# Design review: a nanobody against an archaeal Rad60/SUMO-like domain

The starting design was a 126-residue nanobody that laid its CDR3 loop along a strand of the target, an archaeal Rad60/SUMO-like domain-containing protein. All structures and binding effects described here were computed, and none was tested experimentally.

Target sequence: MMIQVEDSRTGKLIKLDVKEHHKIERIVDIILKHMGLLQENRSYTLVLDGKELNPQLTIEDCIHKMGLKENDKLTLWARVVGGAW

Starting nanobody: QVQLVESGGALVQPGGSLRLSCAASGFTLSLGDTRWYRQAPGKEREWVAAIRGRDGSTTYEDSVKGRFTISRDDARNTVYLQMNSLKPEDTAVYYCAAEVVIIDLDTGRRSSYEHWGQGTQVTVSS

Modelled complex:
């Protein structure tokens, strides 16, 4: 399944091939690795249609519960350090 | 909806200058390599210049070194070809080709495919 993630800070767009078992936290980790953000002291979240995605959700959860579909665009946002998860 | 659109081609006198643009939408140019090619009438398409993704390093075909400069504006998601000291033999359709990068989440490895623009005509004639 193809999805896209836009970094809200830079507008850079990354295309990802994901499987239903993949968790949102894995997607964030891979994006940070490829964008060179792993060494920043910040946490990040993904947003679909203005809704923050729980890092423990799978792609399957997002399809059935959040309306995620093929080629949808998610947005990557930096969280304030020490904020709630 | 990957798009790559060249612009800036024109008729120009020998010794003149032009700046070509290659604007991308639906993917980020700086994640992969971008190359300019050209094709003169009756000839095979030839490579002209390249700019590498993350490190921004540039390479040029020998006949354009010192005259042409490839550059990238990340904020505009656009690659440029500055062409100076133009000669009649530079007359061609100029094509932009870019890597569209896809990340496989199972392996964490990238894959890519090359997407081509439609071309822009450059004519160098008195």
């Amino acid at each position: 399944m193809m999805i896209q993630v836009e970094d809200s800070r830079t507008g850079k767009l990354i295309k990802l091939d994901v499987k239903e078992h993949h968790k949102i936290e894995r997607i964030v980790d891979i994006i940070l690795k490829h964008m060179g953000l792993l060494q920043e002291n910040r946490s990040y979240t993904l947003v679909l249609d203005g809704k923050e995605l729980n890092p423990q959700l799978t792609i399957e959860d997002c399809i059935h519960k959040m309306g995620l579909k093929e080629n949808d665009k998610l947005t990557l946002w930096a969280r304030v350090v020490g904020g709630a998860w | 909806q990957v798009q790559l659109v060249e612009s800036g081609g024109a008729l120009v006198q020998p010794g003149g200058s032009l700046r070509l643009s290659c604007a991308a939408s639906g993917f980020t140019l700086s994640l992969g390599d971008t190359r300019w090619y050209r094709q003169a009438p009756g000839k095979e398409r030839e490579w002209v210049a390249a700019i590498r993704g993350r490190d921004g390093s540039t390479t040029y075909e020998d006949s354009v070194k010192g005259r042409f400069t490839i550059s990238r504006d990340d904020a505009r998601n656009t690659v440029y070809l500055q062409m100076n000291s133009l000669k009649p033999e530079d007359t061609a359709v100029y094509y932009c080709a870019a890597e569209v990068v896809i990340i496989d989440l199972d392996t964490g490895r990238r894959s890519s495919y090359e997407h081509w623009g439609q071309g822009t005509q450059v004519t160098v004639s008195s």

Numbering runs sequentially along each chain and follows no antibody scheme. In CDR3, Ile103 and Leu105 paired backbone to backbone with the target strand at Lys15 and Asp17, while their side chains lay between that strand and a helix. The binder's Val100 and Ile102 rested against target Lys15, and its Asp106 formed a salt bridge with target Lys19. From CDR1, Gly26, Thr28 and Leu31 met the target between Lys12 and Lys15.

Each candidate was compared with the reference, meaning the best design up to that point.

## 1. Positions 104 and 105

The first candidate had asparagine in place of Asp104 and valine in place of Leu105. Asp104 had grazed target Asp17, while Leu105 had nestled among target Leu16, Val18, His22, Ile27 and Ile30. The pair left the nanobody a much stronger predicted binder, and this candidate became the reference.

Val105 kept leucine's contacts and added a backbone hydrogen bond to target Arg26. Nearby, binder Asp106 lost its salt bridge but settled against target His22. The shorter valine may have seated the loop better, and asparagine may have relieved repulsion from Asp17, but their contributions could not be separated.

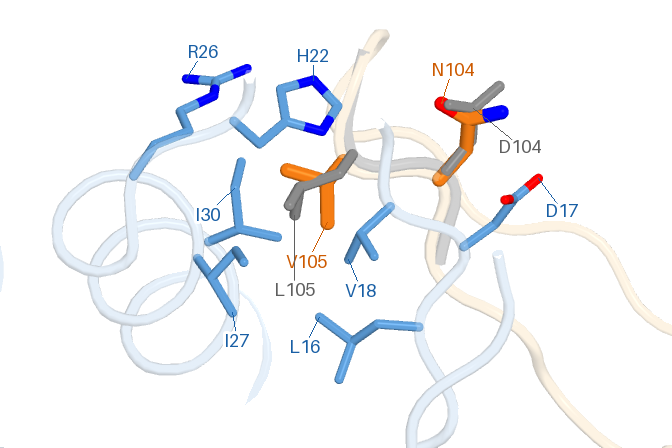
Valine in place of Leu105 and asparagine in place of Asp104, with old side chains gray, new ones orange, and target residues, including Leu16, Asp17 and Arg26, blue. Here and below, any dashes link polar atoms that lie close in one sampled model; some don't hold up in repeat predictions, and the text doesn't count them.

## 2. Positions 105 and 110

Histidine went in place of Val105, which had occupied the largely hydrophobic site around target Val18 and Ile27, and aspartate in place of Arg110, which had no lasting contact. These substitutions were expected to lower affinity sharply.

No reliable binding arrangement emerged. A polar ring probably suited the site poorly, although the charge reversal at 110 could also have mattered.

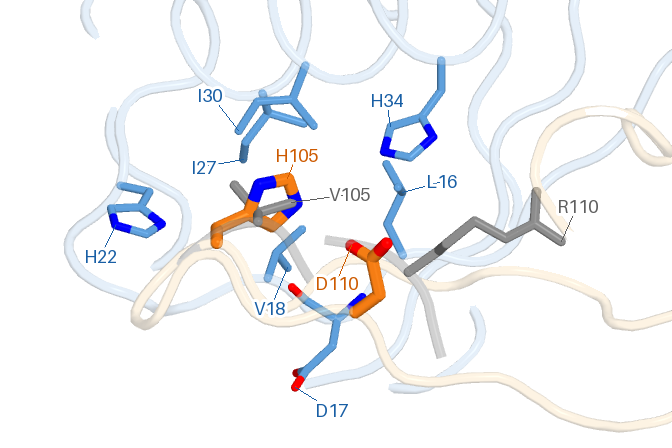
Histidine in place of Val105 and aspartate in place of Arg110, with target Leu16, Val18, Ile27 and Ile30.

## 3. Positions 28 and 103

This candidate carried valine in place of Thr28 and phenylalanine in place of Ile103. Thr28 had touched target Lys12 and hydrogen-bonded to the Leu13 backbone; Ile103 had lain against target Ile14, Leu16 and His34. In silico, the pair lowered affinity greatly.

The nanobody could not be placed with confidence. Valine lacks threonine's hydrogen-bonding hydroxyl, and phenylalanine may have been too bulky between strand and helix.

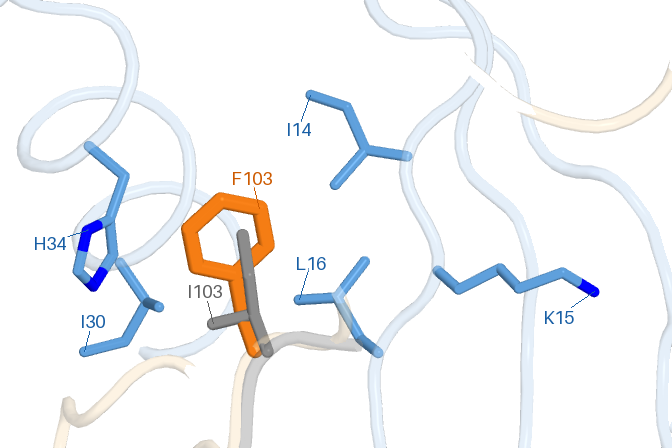
Phenylalanine in place of Ile103, beside target Ile14, Leu16 and His34.

## 4. Positions 26 and 102

Leucine stood in place of Gly26, whose backbone had bonded to target Lys15, and valine in place of Ile102, which had leaned on target Met2. Judged against the reference, the candidate's modelled hold was looser.

Leu26 only brushed target Gln4, Leu13 and Lys15, and the hydrogen bond was gone. Val102 contacted Met2, Lys15 and Leu16, so the lost bond seemed the likelier cause.

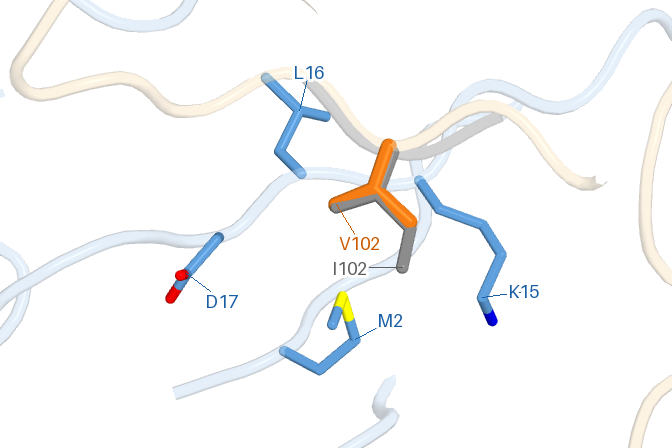
Valine in place of Ile102, near target Met2, Lys15 and Leu16.

## 5. Positions 101 and 103

Glutamine was tried in place of Val101, which had skimmed target Lys15, with threonine in place of Ile103, the partner of target Ile14, Leu16 and His34. Binding dropped steeply, according to the model.

The complex was too uncertain to show new contacts. Threonine is branched like isoleucine but smaller and more polar, so it plausibly covered the hydrophobic surface less well.

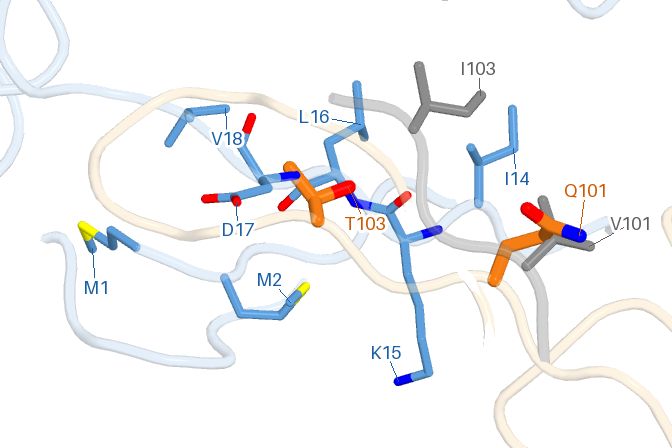
Threonine in place of Ile103 and glutamine in place of Val101, overlaid on the reference pose near target Ile14, Lys15 and Leu16.

## 6. Positions 27 and 103

Here tyrosine went in place of Phe27, which had lightly touched target Leu13 and Lys15, and histidine in place of Ile103, which had spanned the target's strand and helix. Swapped into the reference, they severely impaired predicted binding.

No dependable pose was found. Polarity at 103 was the more obvious suspect, though an effect of tyrosine on CDR1 shape remained possible.

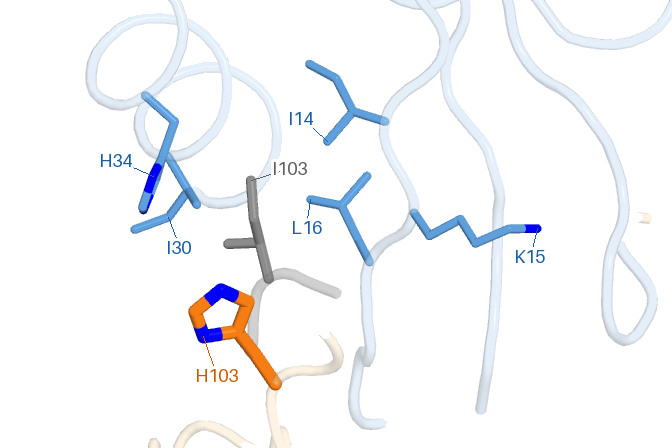
Histidine in place of Ile103, overlaid on the reference pose beside target Ile14, Leu16 and His34.

## 7. Positions 26 and 103

Tyrosine in place of Gly26 accompanied arginine in place of Ile103. Both old residues had hydrogen-bonded to target Lys15 through their backbones. The substitutions left a far weaker binder in the prediction.

Its position on the target was unresolved. Arginine would have brought a long, charged side chain to a hydrophobic patch, and losing glycine may have strained CDR1.

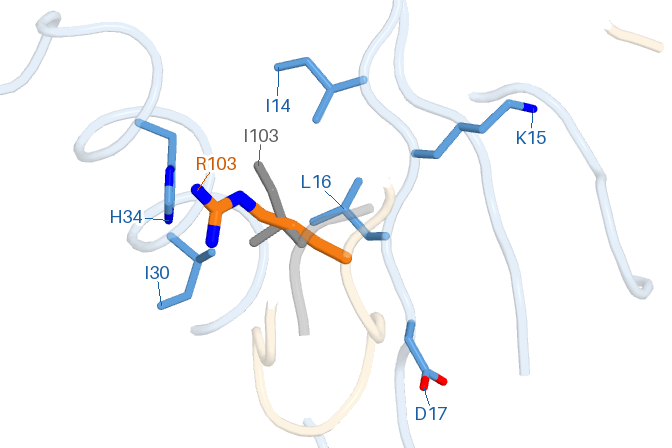
Arginine in place of Ile103, overlaid on the reference pose near target Leu16, Ile30 and His34.

## 8. Positions 105 and 106

This candidate had threonine in place of Val105, from the site around target Val18 and Ile27, and histidine in place of Asp106, which had touched target Lys19 and hydrogen-bonded to His22. The pair was expected to reduce affinity substantially.

There was no trustworthy pose to inspect. Threonine nearly matches valine in shape, so any harm at 105 probably came from polarity; histidine might separately have disrupted the bond to His22.

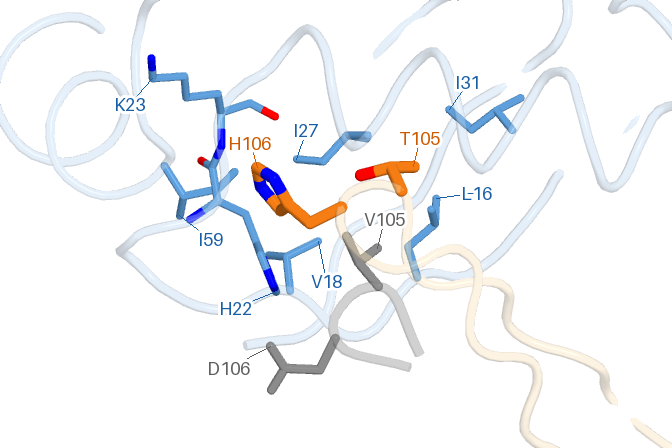
Threonine in place of Val105 and histidine in place of Asp106, overlaid on the reference pose with target Val18, His22 and Ile27.

## 9. Positions 30 and 108

Tyrosine went in place of both Ser30, which had grazed target Lys12, and Gly108, whose backbone had bonded to target His34. In silico, affinity fell a long way.

Tyr30 rested on Lys12, and Tyr108 hydrogen-bonded to target Arg26 and lay against Ile30. However, the His34 bond disappeared, and binder Val105 lost its bond to Arg26 and its contact with Ile27. The added contacts seemed to come at the expense of a well-seated CDR3.

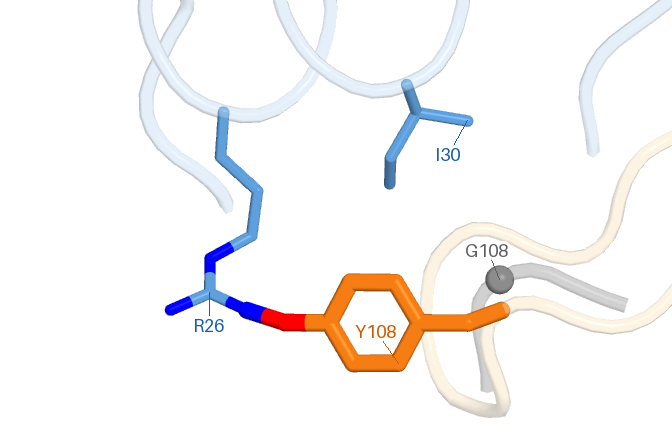
Tyrosine in place of Gly108, with target Arg26 and Ile30.

## 10. Positions 28 and 102

Tyrosine stood in place of Thr28, which had engaged target Lys12 and the Leu13 backbone, and in place of Ile102, which had contacted target Met2. Against the reference, the computed hold was much looser.

Tyr28 lay on Leu13 without the hydrogen bond, while Tyr102 spread across Met2, Lys15 and Asp17. Binder Val105 gained packing with target Asp17 but lost Ile27, and binder Asp106 no longer pressed against His22. This suggested that the rings had displaced CDR3.

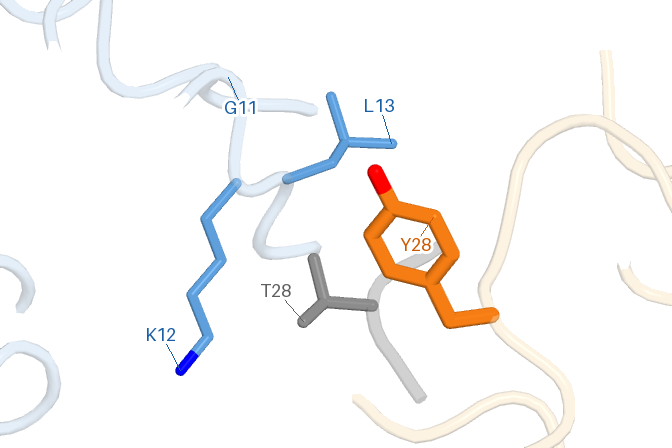
Tyrosine in place of Thr28, beside target Gly11, Lys12 and Leu13.

## 11. Positions 27 and 106

Methionine was tried in place of Phe27, a marginal neighbour of target Leu13 and Lys15, with glutamate in place of Asp106, which had met target Lys19 and His22. Binding rose in the model, and both substitutions entered the reference.

Met27 remained marginal. Glu106 gave up Lys19 but hydrogen-bonded to both His21 and His22 of the target. Its longer reach offered a plausible explanation, although methionine could have contributed.

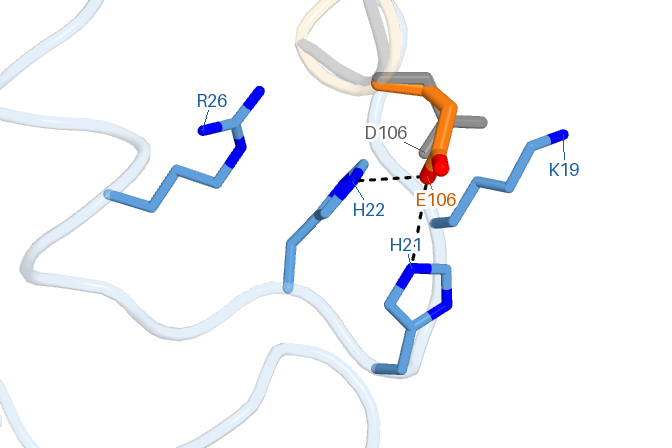
Glutamate in place of Asp106, with target Lys19, His21 and His22.

## 12. Positions 28 and 106

Serine went in place of Thr28, which had contacted target Lys12 and Leu13, and aspartate in place of Glu106, which had bonded to target His21 and His22. Introduced into the reference, the pair impaired predicted binding.

Ser28 kept the bond to Leu13 but lost the packing against Lys12. Asp106 regained Lys19 and lost His21. Each side chain was a carbon smaller, and either lost contact could have accounted for the decline.

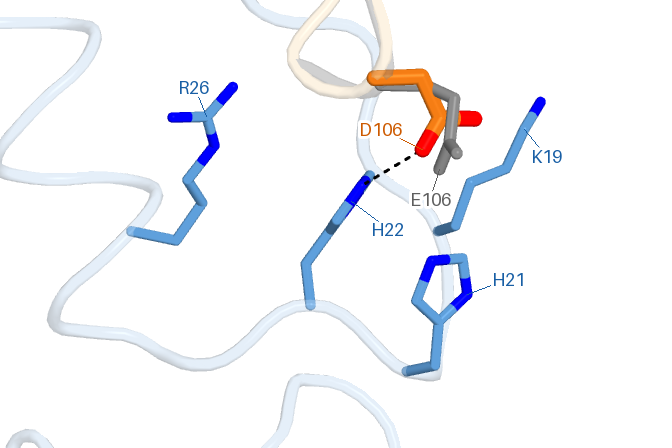
Aspartate in place of Glu106, with target Lys19, His21 and His22.

## 13. Positions 101 and 105

This candidate combined glutamine in place of Val101, at the fringe of target Lys15, with histidine in place of Val105, which had sat against target Leu16, Val18 and the helix. The result was a much weaker predicted binder.

No pose could be trusted. Histidine at 105 had now fared badly with different partners, which pointed toward a poor fit, though Gln101 had also appeared in an earlier loss.

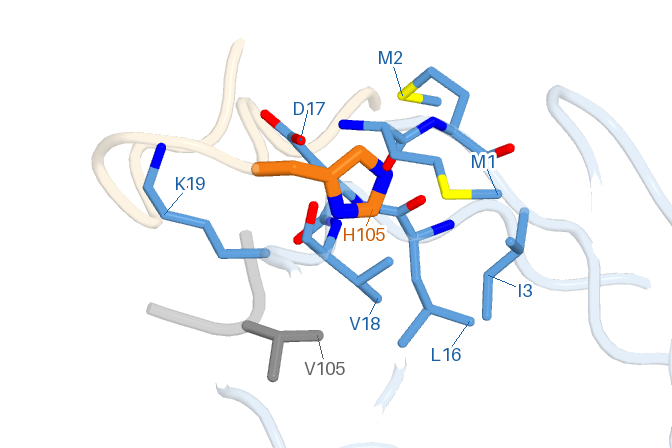
Histidine in place of Val105, overlaid on the reference pose near target Leu16, Asp17 and Val18.

## 14. Positions 30 and 105

Phenylalanine stood in place of Ser30, which had brushed target Lys12, and glutamine in place of Val105, which had touched target Val18, Ile27 and their neighbours. Affinity was expected to fall markedly.

The binding geometry stayed uncertain. Glutamine's amide probably found too few polar partners in that site.

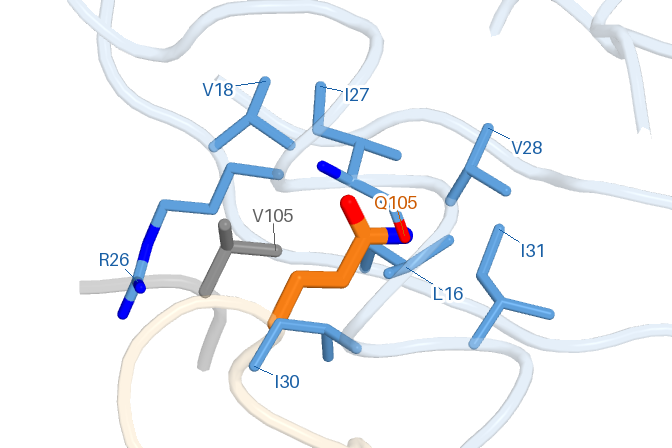
Glutamine in place of Val105, overlaid on the reference pose among target Leu16, Val18, Ile27 and Ile30.

## 15. Positions 102 and 105

Serine went in place of Ile102, which had covered target Met2 and Lys15, and glycine in place of Val105, which had wedged between the target's strand and helix. In silico, these substitutions cut affinity heavily.

Ser102 scarcely reached its partners, and Gly105 retained only the backbone pairing with target Asp17. That pairing apparently could not make up for the missing side-chain packing.

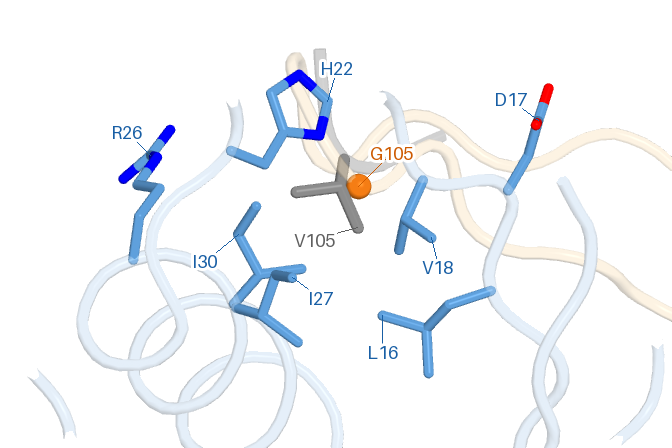
Glycine in place of Val105, with target Leu16, Asp17, Val18 and Ile27.

## 16. Positions 102 and 103

Glutamine in place of Ile102 came with asparagine in place of Ile103. The first isoleucine had touched target Met2 and Lys15, the second Leu16 and His34. Compared with the reference, the modelled hold was far looser.

No credible complex emerged. Exchanging adjacent hydrocarbon side chains for amides likely removed hydrophobic support from the paired strands.

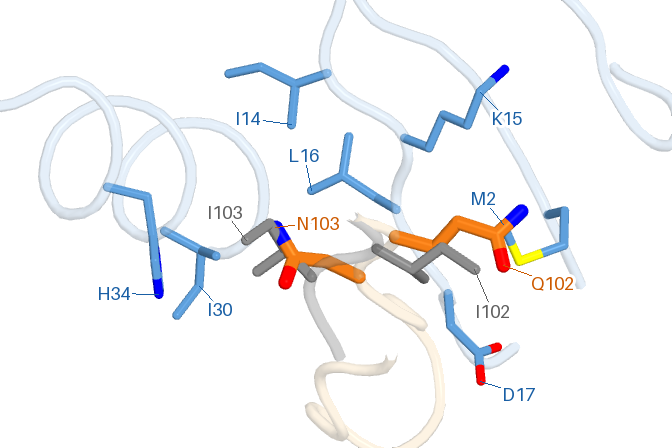
Asparagine in place of Ile103 and glutamine in place of Ile102, overlaid on the reference pose with target Met2, Lys15, Leu16 and His34.

## The resulting design and the target's preferences

Candidate 11 was the best overall, carrying Met27, Asn104, Val105 and Glu106. It was predicted to bind far better than the starting design, although confidence in its interface was only moderate.

Final nanobody: QVQLVESGGALVQPGGSLRLSCAASGMTLSLGDTRWYRQAPGKEREWVAAIRGRDGSTTYEDSVKGRFTISRDDARNTVYLQMNSLKPEDTAVYYCAAEVVIINVETGRRSSYEHWGQGTQVTVSS

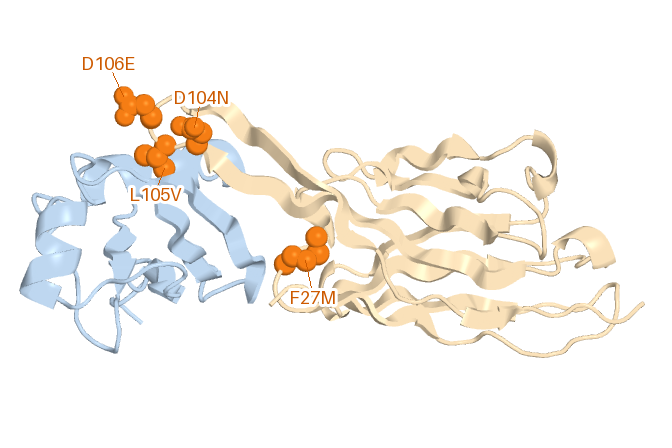
The whole final complex, with the target pale blue, the binder pale orange, and side chains that differ from the start as orange spheres.

The predictions favoured a CDR3 paired with the target backbone at Lys15 and Asp17 and anchored by aliphatic side chains: isoleucine at binder position 103, against target Leu16 and His34, and valine at 105, between strand and helix. Binder Val100 and Ile102 added hydrophobic cover over target Lys15. The favoured design also had neutral asparagine at 104 and a glutamate at 106 long enough to reach target His21 and His22. Binder Thr28 supplied both packing and a hydrogen bond, while Gly26 and Gly108 bonded through their backbones.

The predictions disfavoured candidates with polar, charged or aromatic residues at 103, polar residues or glycine at 105, or bulky residues at 26, 28 or 108, even where these made new contacts. Because substitutions always came in pairs, each preference remained an inference, best supported at 103 and 105, where the pattern recurred with different partners.